# Designing a Small Helical Binder for a Sulfobacillus HIT Protein

How does a small protein take hold of a site built largely from loops, where oily side chains lie among charges and exposed backbone? It has to cover the nonpolar surface without stranding polar groups away from water. That is the problem posed by our target, a HIT family protein from Sulfobacillus. The structures and outcomes here are all model predictions, and none has been checked by experiment.

The target sequence is: MGSVFSQIVNGELPSFRIQENERFLAFLDIRPVRPGHTLIVPKEEVDHFFDLDEELLQEILIFAKPVSQALKKVTGCERVAAVVAGFDVPHAHLHLIPAFSMSDLDLRQGNSTNPDALRDMAGKIRQAL

The starting binder, 63 residues long, is: SKRAEALRRLVERFKELEKKGKVKKLSPAARDFIRSWAAVFEAFEPNDPRIRRGVRILRRLAQ

Structure prediction before any mutation:
Amino acid sequence: MGSVFSQIVNGELPSFRIQENERFLAFLDIRPVRPGHTLIVPKEEVDHFFDLDEELLQEILIFAKPVSQALKKVTGCERVAAVVAGFDVPHAHLHLIPAFSMSDLDLRQGNSTNPDALRDMAGKIRQAL
Amino acid sequence: SKRAEALRRLVERFKELEKKGKVKKLSPAARDFIRSWAAVFEAFEPNDPRIRRGVRILRRLAQ
């Protein structure tokens, strides 16, 4: 049985998808720290982010770039913060957080949010790509 | 459906976490995570009876 993120990649669990290619999926965190808090995952299930092979490490940031640009356009944030942690799900993932201050980098501040707001946000981000 | 089966498996995972813990109640963070998934499943499949049942169980676990 794969990780929660593998189940999202495979369509088994529902998600608010933003962008996808052969190797990566971007989707909204369902407990965002800030509106637009996005996760980027490789489709290959590897536990630790820096255990990803070099090709995936190179490509994940290239994949993230247009997503980050769309996030800034939609949210008006000061910066799109990129965070790697990995304590919650044993599947490598990159956080993109529309940040207005350092306190927006505290992943423990994430809270559940209305799915209609997530659907609307994902739609706005997709249109800004 | 694929989603109803995934929700049933998710419910089983959370029930097992509750049993393995020394405390009968899940942590506040775990409860919020469960509530988040319940809301997401409901938003994607509001009229599926199996989804509605699984959502009710998740919400009970998160109380």
């Amino acid at each position: 049985m794969g990780s929660v993120f593998s189940q999202i990649v495979n369509g088994e669990l529902p998600s608010f998808r933003i962008q996808e290619n052969e190797r990566f999926l971007a989707f909204l965190d369902i407990r965002p720290v800030r509106p637009g808090h996005t996760l980027i995952v490789p489709k290959e299930e590897v536990d630790h982010f820096f255990d990803l092979d070099e090709e995936l490490l190179q490509e994940i940031l290239i994949f993230a770039k247009p997503v980050s640009q769309a996030l800034k356009k939609v949210t008006g944030c000061e910066r799109v913060a990129a965070v790697v942690a990995g304590f919650d799900v044993p599947h490598a993932h990159l956080h993109l957080i529309p940040a207005f201050s350092m306190s927006d980098l505290d992943l423990r501040q994430g809270n559940s949010t209305n799915p209609d707001a997530l659907r609307d946000m994902a739609g706005k981000i997709r249109q800004a790509l | 459906s694929k989603r109803a089966e995934a929700l049933r498996r998710l419910v089983e995972r959370f029930k097992e976490l509750e049993k393995k813990g020394k405390v009968k109640k899940l942590s506040p963070a775990a409860r919020d995570f469960i509530r988040s998934w319940a809301a997401v499943f409901e938003a994607f499949e509001p009229n599926d009876p199996r989804i509605r049942r699984g959502v009710r169980i998740l919400r009970r676990l998160a109380q």

The binder lays its second helix across the target's Leu13, Pro14, Phe16 and Ile30, and reaches its Arg31, Ser112 and Pro115. The first helix runs beside the target's N-terminal stretch. Every edit is made in the binder, and each mutant is built from, and compared with, the best design so far.

## The middle of the second helix

Is W37E likely to strengthen binding? No, it probably weakens it greatly. The binder's Trp37 lies against the target's Ile8, Leu13, Pro14 and Ile30, and with glutamate there the model finds no reliable way to dock. A short, negatively charged side chain may be hard to accommodate beside these nonpolar groups. We keep the starting design.

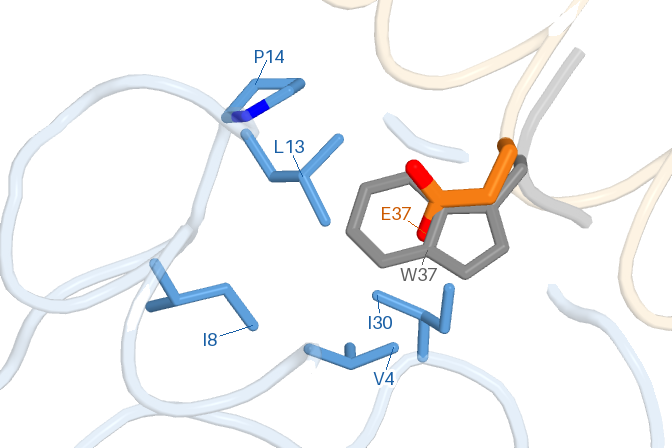
W37E beside the target's Ile8, Leu13, Pro14 and Ile30, with the old side chain gray, the new one orange and target residues blue. These views use one predicted model apiece and draw its polar contacts as dashes; only those that persist from model to model count as bonds in the text.

Does S36Q reduce predicted binding? No, it increases it. The binder's Ser36 simply rests against the target's Ile30 and Arg31. Glutamine keeps those contacts and reaches farther, hydrogen bonding to the target's Ser112 and to the backbone of its Ile30 and Thr113. The longer side chain plausibly fills space that serine leaves open, and this mutant becomes the best design so far.

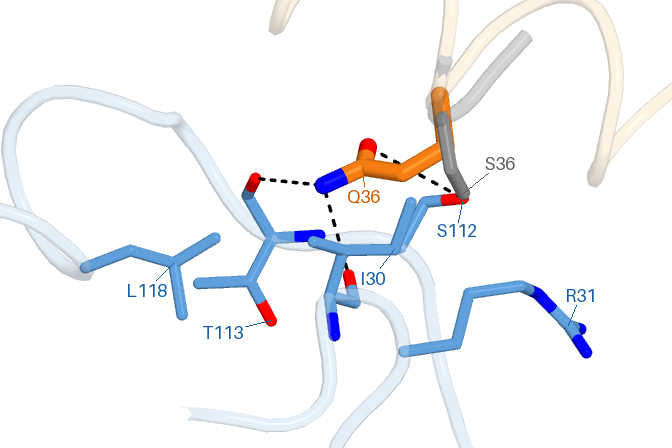
S36Q among the target's Ile30, Arg31, Ser112 and Thr113.

Is the W37R mutant predicted to be a tighter or a looser binder? Tighter, so we carry it forward. Arginine only grazes the target's Val4, Ile8, Leu13, Pro14 and Ile30, making less contact than tryptophan does, so the contacts do not explain the gain. Why might it differ from glutamate? Its charge is opposite, and its longer chain may let that charge reach water.

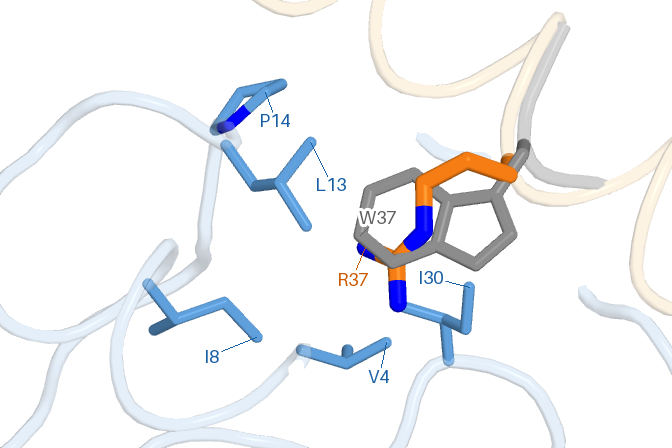
W37R near the target's Val4, Ile8, Leu13, Pro14 and Ile30.

## Across the face of the two helices

Does R3W/R13A/Q36E/V40N improve recognition of the target in the model? No, recognition is far worse, and no dependable complex emerges. Before the edits, the binder's Val40 covers the target's Pro14, Phe16 and Ile30, and its Gln36 bonds to target backbone. Asparagine brings polarity to that oily patch, while glutamate lacks glutamine's hydrogen bond donor. Either could hurt, but we cannot separate them from the edits in the first helix.

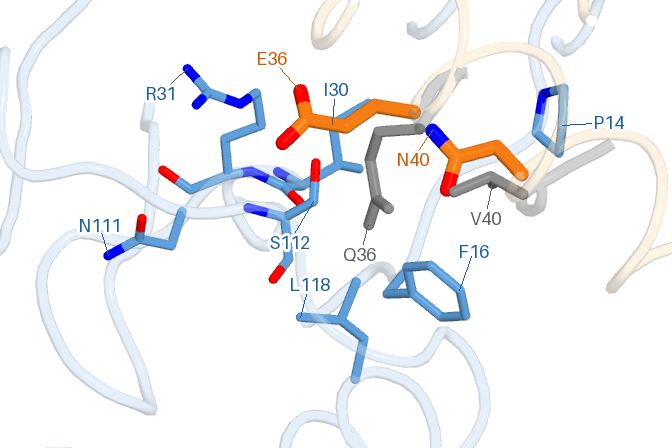
Q36E and V40N, laid onto the earlier design's pose, near the target's Pro14, Phe16, Ile30 and Arg31.

Is K2R/D32E/R37I/F41M likely to strengthen binding? No, it probably weakens it a great deal. The binder's Arg2 keeps lysine's bond to the backbone of the target's Asn10 but leaves its Glu12. At binder position 32, the salt bridge to the target's Arg31 disappears. Ile37 only brushes the target's Ile30, and Met41 keeps phenylalanine's partners. The binder also loses touch with the target's Pro115 at Ala39 and its Arg119 at Ala43, so the damage is spread out and no single edit can be blamed.

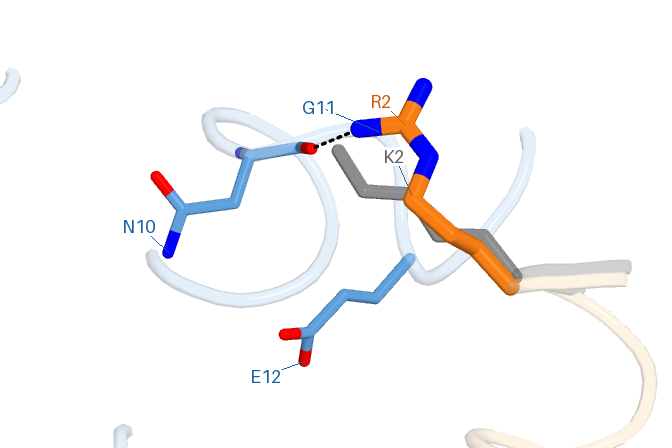
K2R beside the target's Asn10, Gly11 and Glu12.

Does A39Q reduce predicted binding? Yes, it does. The binder's Ala39 sits against the target's Pro115, and glutamine touches that same ring without finding a hydrogen bond. A methyl group may be all this spot needs, so alanine stays.

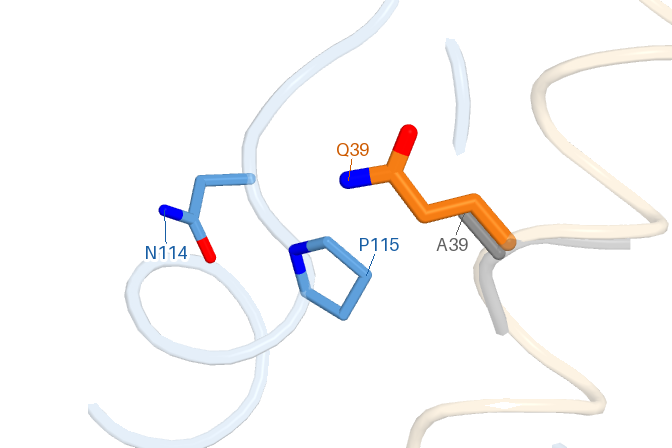
A39Q next to the target's Asn114 and Pro115.

Should we expect A29S to bind more tightly or more loosely? Neither, as its predicted affinity about matches the best design so far. Alanine and serine alike only skim the target's Arg31 from the edge of the interface, where a hydroxyl has little to do. The edit is not kept.

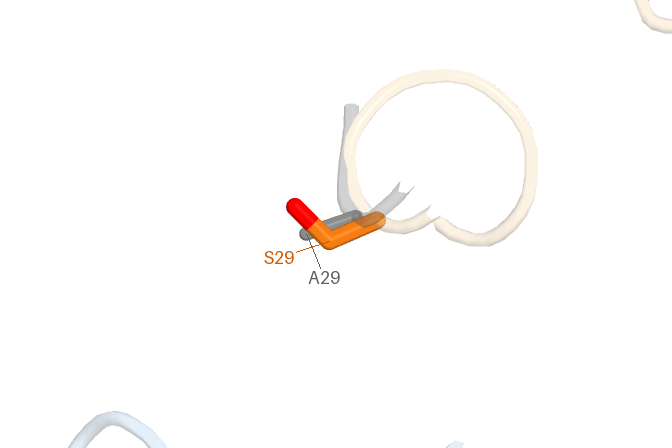
A29S, with no target residue close enough to be drawn.

Does A6F/R9W/F33I/F41Q improve modelled recognition? No, it worsens sharply, leaving no trustworthy docked arrangement. The edits remove the binder's Arg9, which forms a salt bridge with the target's Glu12, and put a large ring at position 6 beside that same glutamate. They also take away Phe33 from the target's Ile30 and Arg31, and Phe41 from its Leu13 and Pro14. Crowding and lost nonpolar cover are both possible causes.

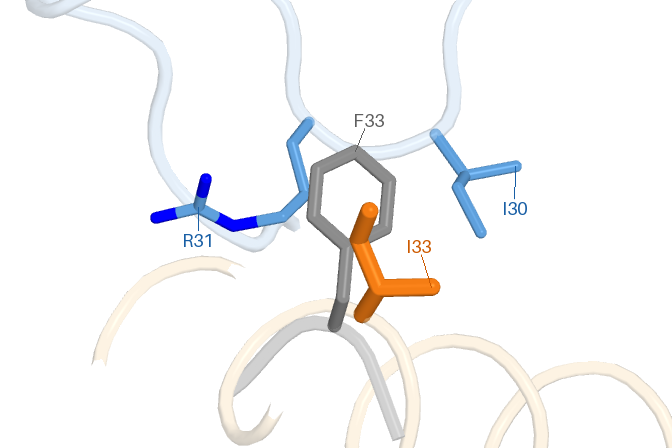
F33I, laid onto the earlier design's pose, beside the target's Ile30 and Arg31.

Is K2E/A6Q/R13E/F33W likely to strengthen binding? No, it probably weakens it severely. The binder's Gln6 gains a bond to the backbone of the target's Gly11, and Trp33 trades the target's Ile30 for its Val4. But neither new glutamate holds a lasting contact, and the binder's Ala39 leaves the target's Pro115. Turning positive charges negative near the target's Glu12 could be costly, although this mutant does not isolate that effect.

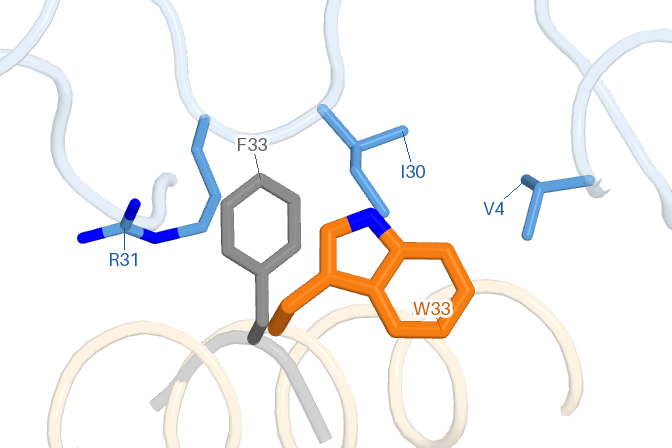
F33W among the target's Val4, Ile30 and Arg31.

Does R3W/D32E/F33T/V55A reduce predicted binding? No, it increases it. Where the binder's Arg3 meets only the target's Pro14, tryptophan spreads over its Gly11, Leu13 and Pro14. The binder's Glu32 gives up the salt bridge to the target's Arg31 but still lies against it and bonds to its Ser112. Thr33 makes only glancing contact, and position 55, in the third helix, stays off the interface. The broad tryptophan ring is an appealing explanation, but the credit belongs to the group, and all four edits enter the best design so far.

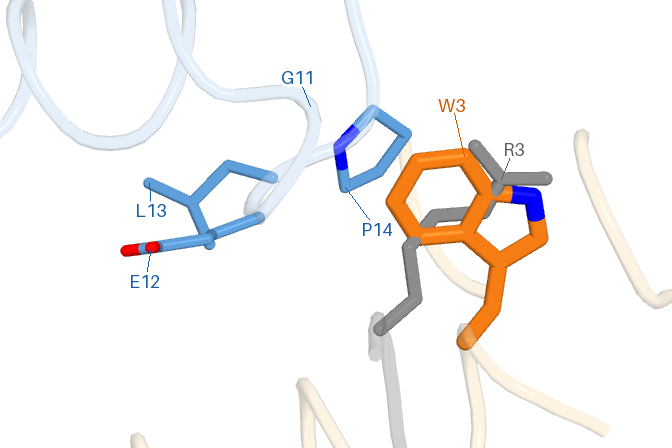
R3W beside the target's Gly11, Glu12, Leu13 and Pro14.

## The second helix and its neighbors

Is Q36M predicted to be a tighter or a looser binder? Neither, since it comes out about level. Methionine loses glutamine's bonds to the backbone of the target's Ile30 and Thr113, but nestles against its Ile30, Arg31, Ser112, Thr113 and Pro115. This suggests that reach is what both have over serine, and that wider packing can stand in for hydrogen bonds. We stay with glutamine.

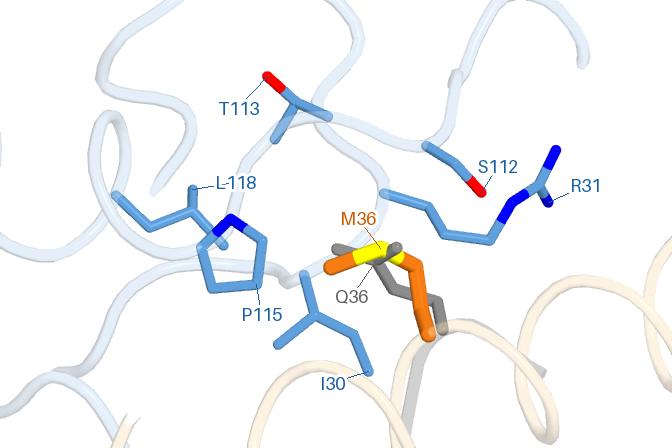
Q36M among the target's Ile30, Arg31, Ser112, Thr113 and Pro115.

Does A29K/E32Q/F41E/A43V improve predicted recognition? No, it becomes much worse, and the binder docks differently. Its Lys29 now meets the target's Pro90, Gln32 bonds to the backbone of the target's Asp88, and Val43 moves from the target's Pro115 to its Ile30. The binder's Glu41 keeps the target's Leu13 but loses Pro14. These contacts describe a displaced binder and do not tell us which edit displaced it.

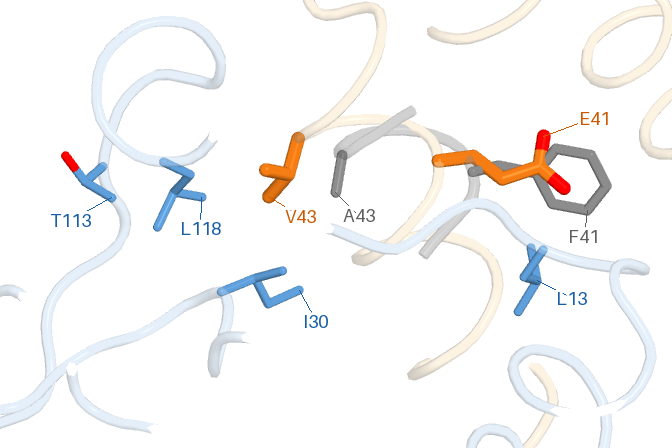
A43V and F41E near the target's Leu13, Ile30, Thr113 and Leu118, with the old binder laid onto the new pose.

Is F41L likely to strengthen binding? No, it probably weakens it. Leucine still touches the target's Leu13 and Pro14, as phenylalanine does, but the binder's neighboring Val40 loses Pro14. The binder's Trp3 also trades packing against the target's Gly11 for a backbone hydrogen bond. Perhaps the flat ring seats this part of the helix better than a smaller aliphatic group.

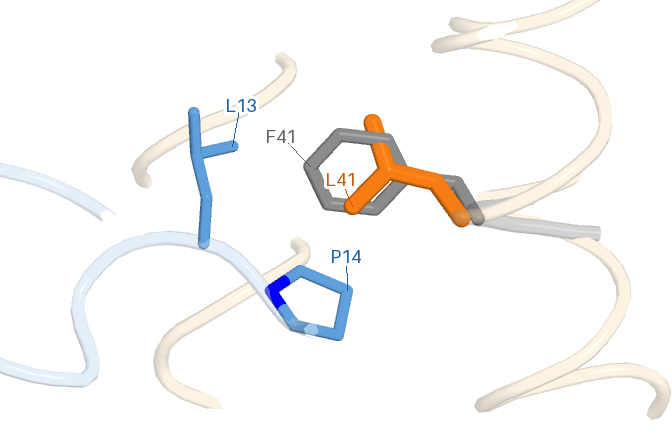
F41L against the target's Leu13 and Pro14.

Does W3R/K24A/Q36A/R37Q reduce predicted binding? Yes, heavily. The binder's Arg3 merely skirts the loop that tryptophan covers, and Ala36 retains only the target's Ile30, with no backbone bonds. Gln37 touches Ile30 as arginine does, and loop position 24 is away from the target. The first helix regains contacts with the target's Asn10 and Glu12, which apparently cannot compensate. The losses at binder positions 3 and 36 are the likeliest causes, though neither is isolated.

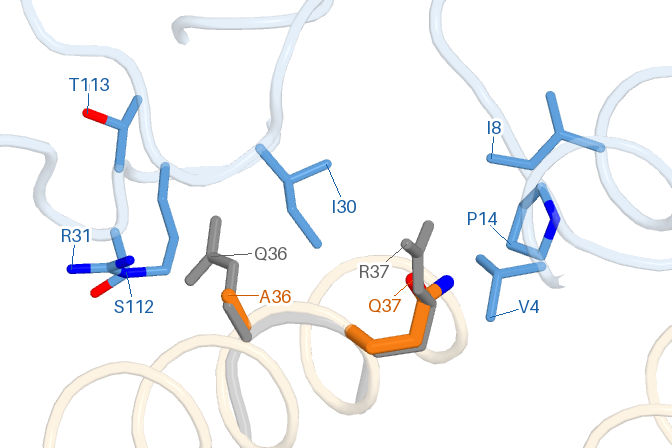
Q36A and R37Q near the target's Ile30, Arg31, Ser112 and Thr113.

## Along the target's loop from Gly11 to Phe16

Should we expect F41I to bind more tightly or more loosely? More loosely. Isoleucine keeps the target's Pro14 but loses its Leu13, while the binder's Val40 again slips off Pro14 and its Arg13 leaves the target's Met1. Taken with leucine, this suggests that hydrophobicity alone is not enough and that the ring's size or shape matters.

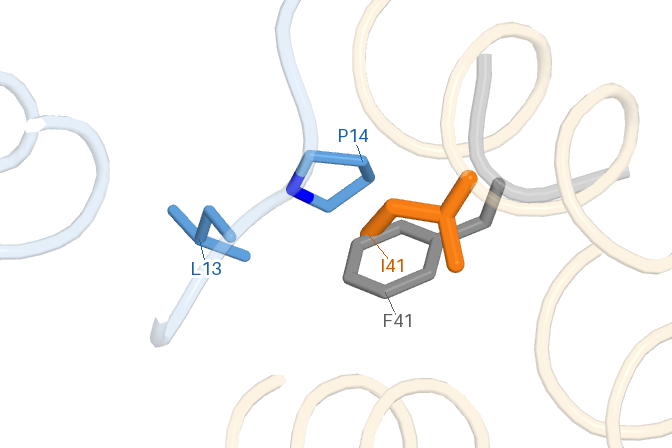
F41I beside the target's Leu13 and Pro14.

Does F44W improve recognition in the model? No, it is far worse, with no convincing placement on the target. The binder's Phe44 fits against the target's Pro14, Ser15 and Phe16. Tryptophan is aromatic too, but its fused rings may be too broad for that space.

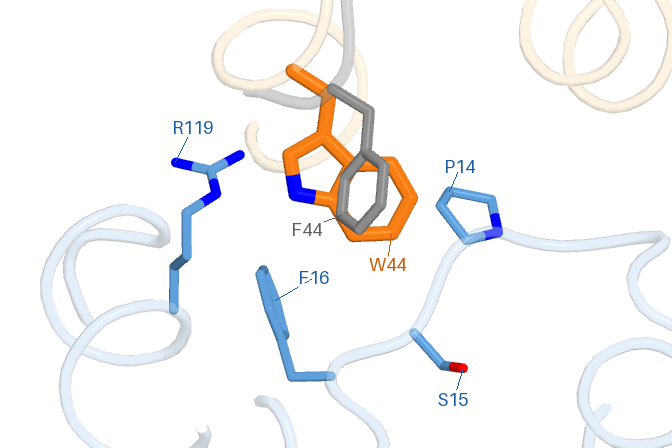
F44W, laid onto the earlier design's pose, near the target's Pro14, Ser15, Phe16 and Arg119.

Is A6L likely to strengthen binding? No, it probably weakens it drastically. The binder's Ala6 scarcely reaches the target's Glu12, and leucine adds only a faint touch on its Gly11. Yet the whole binder shifts: its Glu32 loses the target's Arg31 and Ser112, and its Gln36 picks up the target's Val4 and Asp88. Extra bulk may keep the first helix from settling close to the loop.

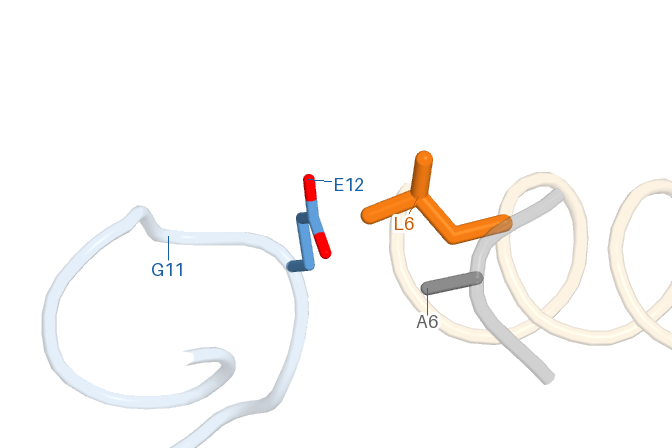
A6L beside the target's Gly11 and Glu12.

Does F44Y reduce predicted binding? Yes, though less than tryptophan does. Tyrosine keeps phenylalanine's contacts with the target's Pro14, Ser15 and Phe16, and even adds a hydrogen bond to the Ser15 backbone, so the contacts alone do not explain the loss. Fitting the hydroxyl in and shedding its water may cost more than the bond repays. Phenylalanine stays.

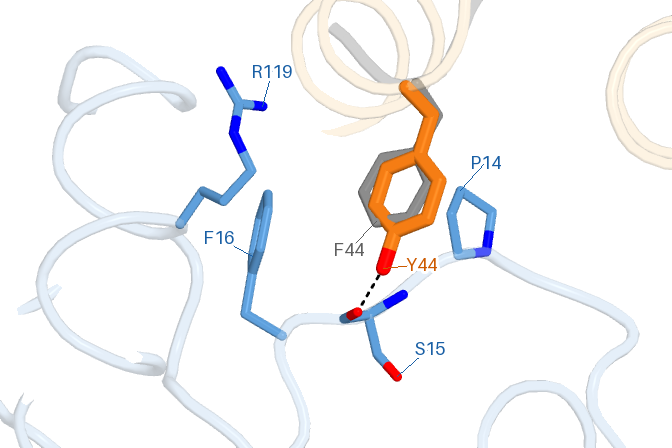
F44Y against the target's Pro14, Ser15 and Phe16.

## What this target wants from a binder

The best design overall carries R3W/D32E/F33T/S36Q/W37R/V55A and is predicted to bind far better than the starting design.

Its sequence is: SKWAEALRRLVERFKELEKKGKVKKLSPAARETIRQRAAVFEAFEPNDPRIRRGARILRRLAQ

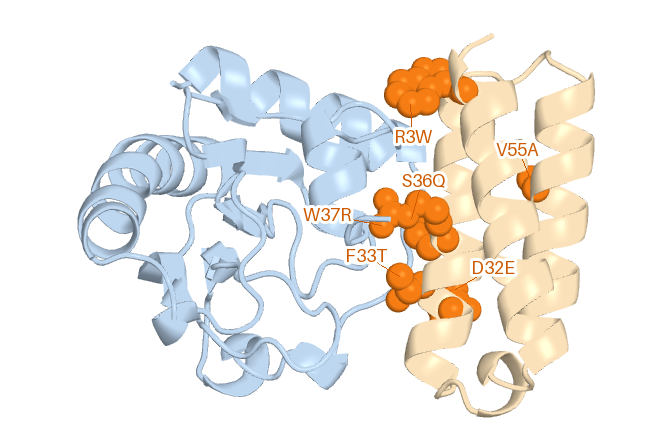
The final complex, with the target pale blue, the binder pale orange and the side chains that differ from the start as orange spheres.

The predictions favor nonpolar cover around the target's Pro14, supplied by the binder's Val40, Phe41 and Phe44. Phenylalanine is preferred to leucine or isoleucine at 41, and to tyrosine or tryptophan at 44. Trp3 extends that cover toward the target's Gly11 and Leu13, although its benefit is seen only alongside other edits.

Between the target's Ile30 and Thr113, they favor a long, uncharged side chain at binder position 36, either glutamine for backbone bonds or methionine for packing. Nearby, the binder's Glu32 bonds to the target's Ser112, and a salt bridge to its Arg31 does not appear essential. At binder position 37, arginine is preferred to tryptophan, and glutamate fares very poorly.

They also favor small residues where the binder's helices pass close to the target: alanine at 6, and at 39 beside the target's Pro115, which the binder's Ala43 touches too. The models argue against added bulk at 6, 39 or 44 and, less certainly, against polar replacements at 40 or 41.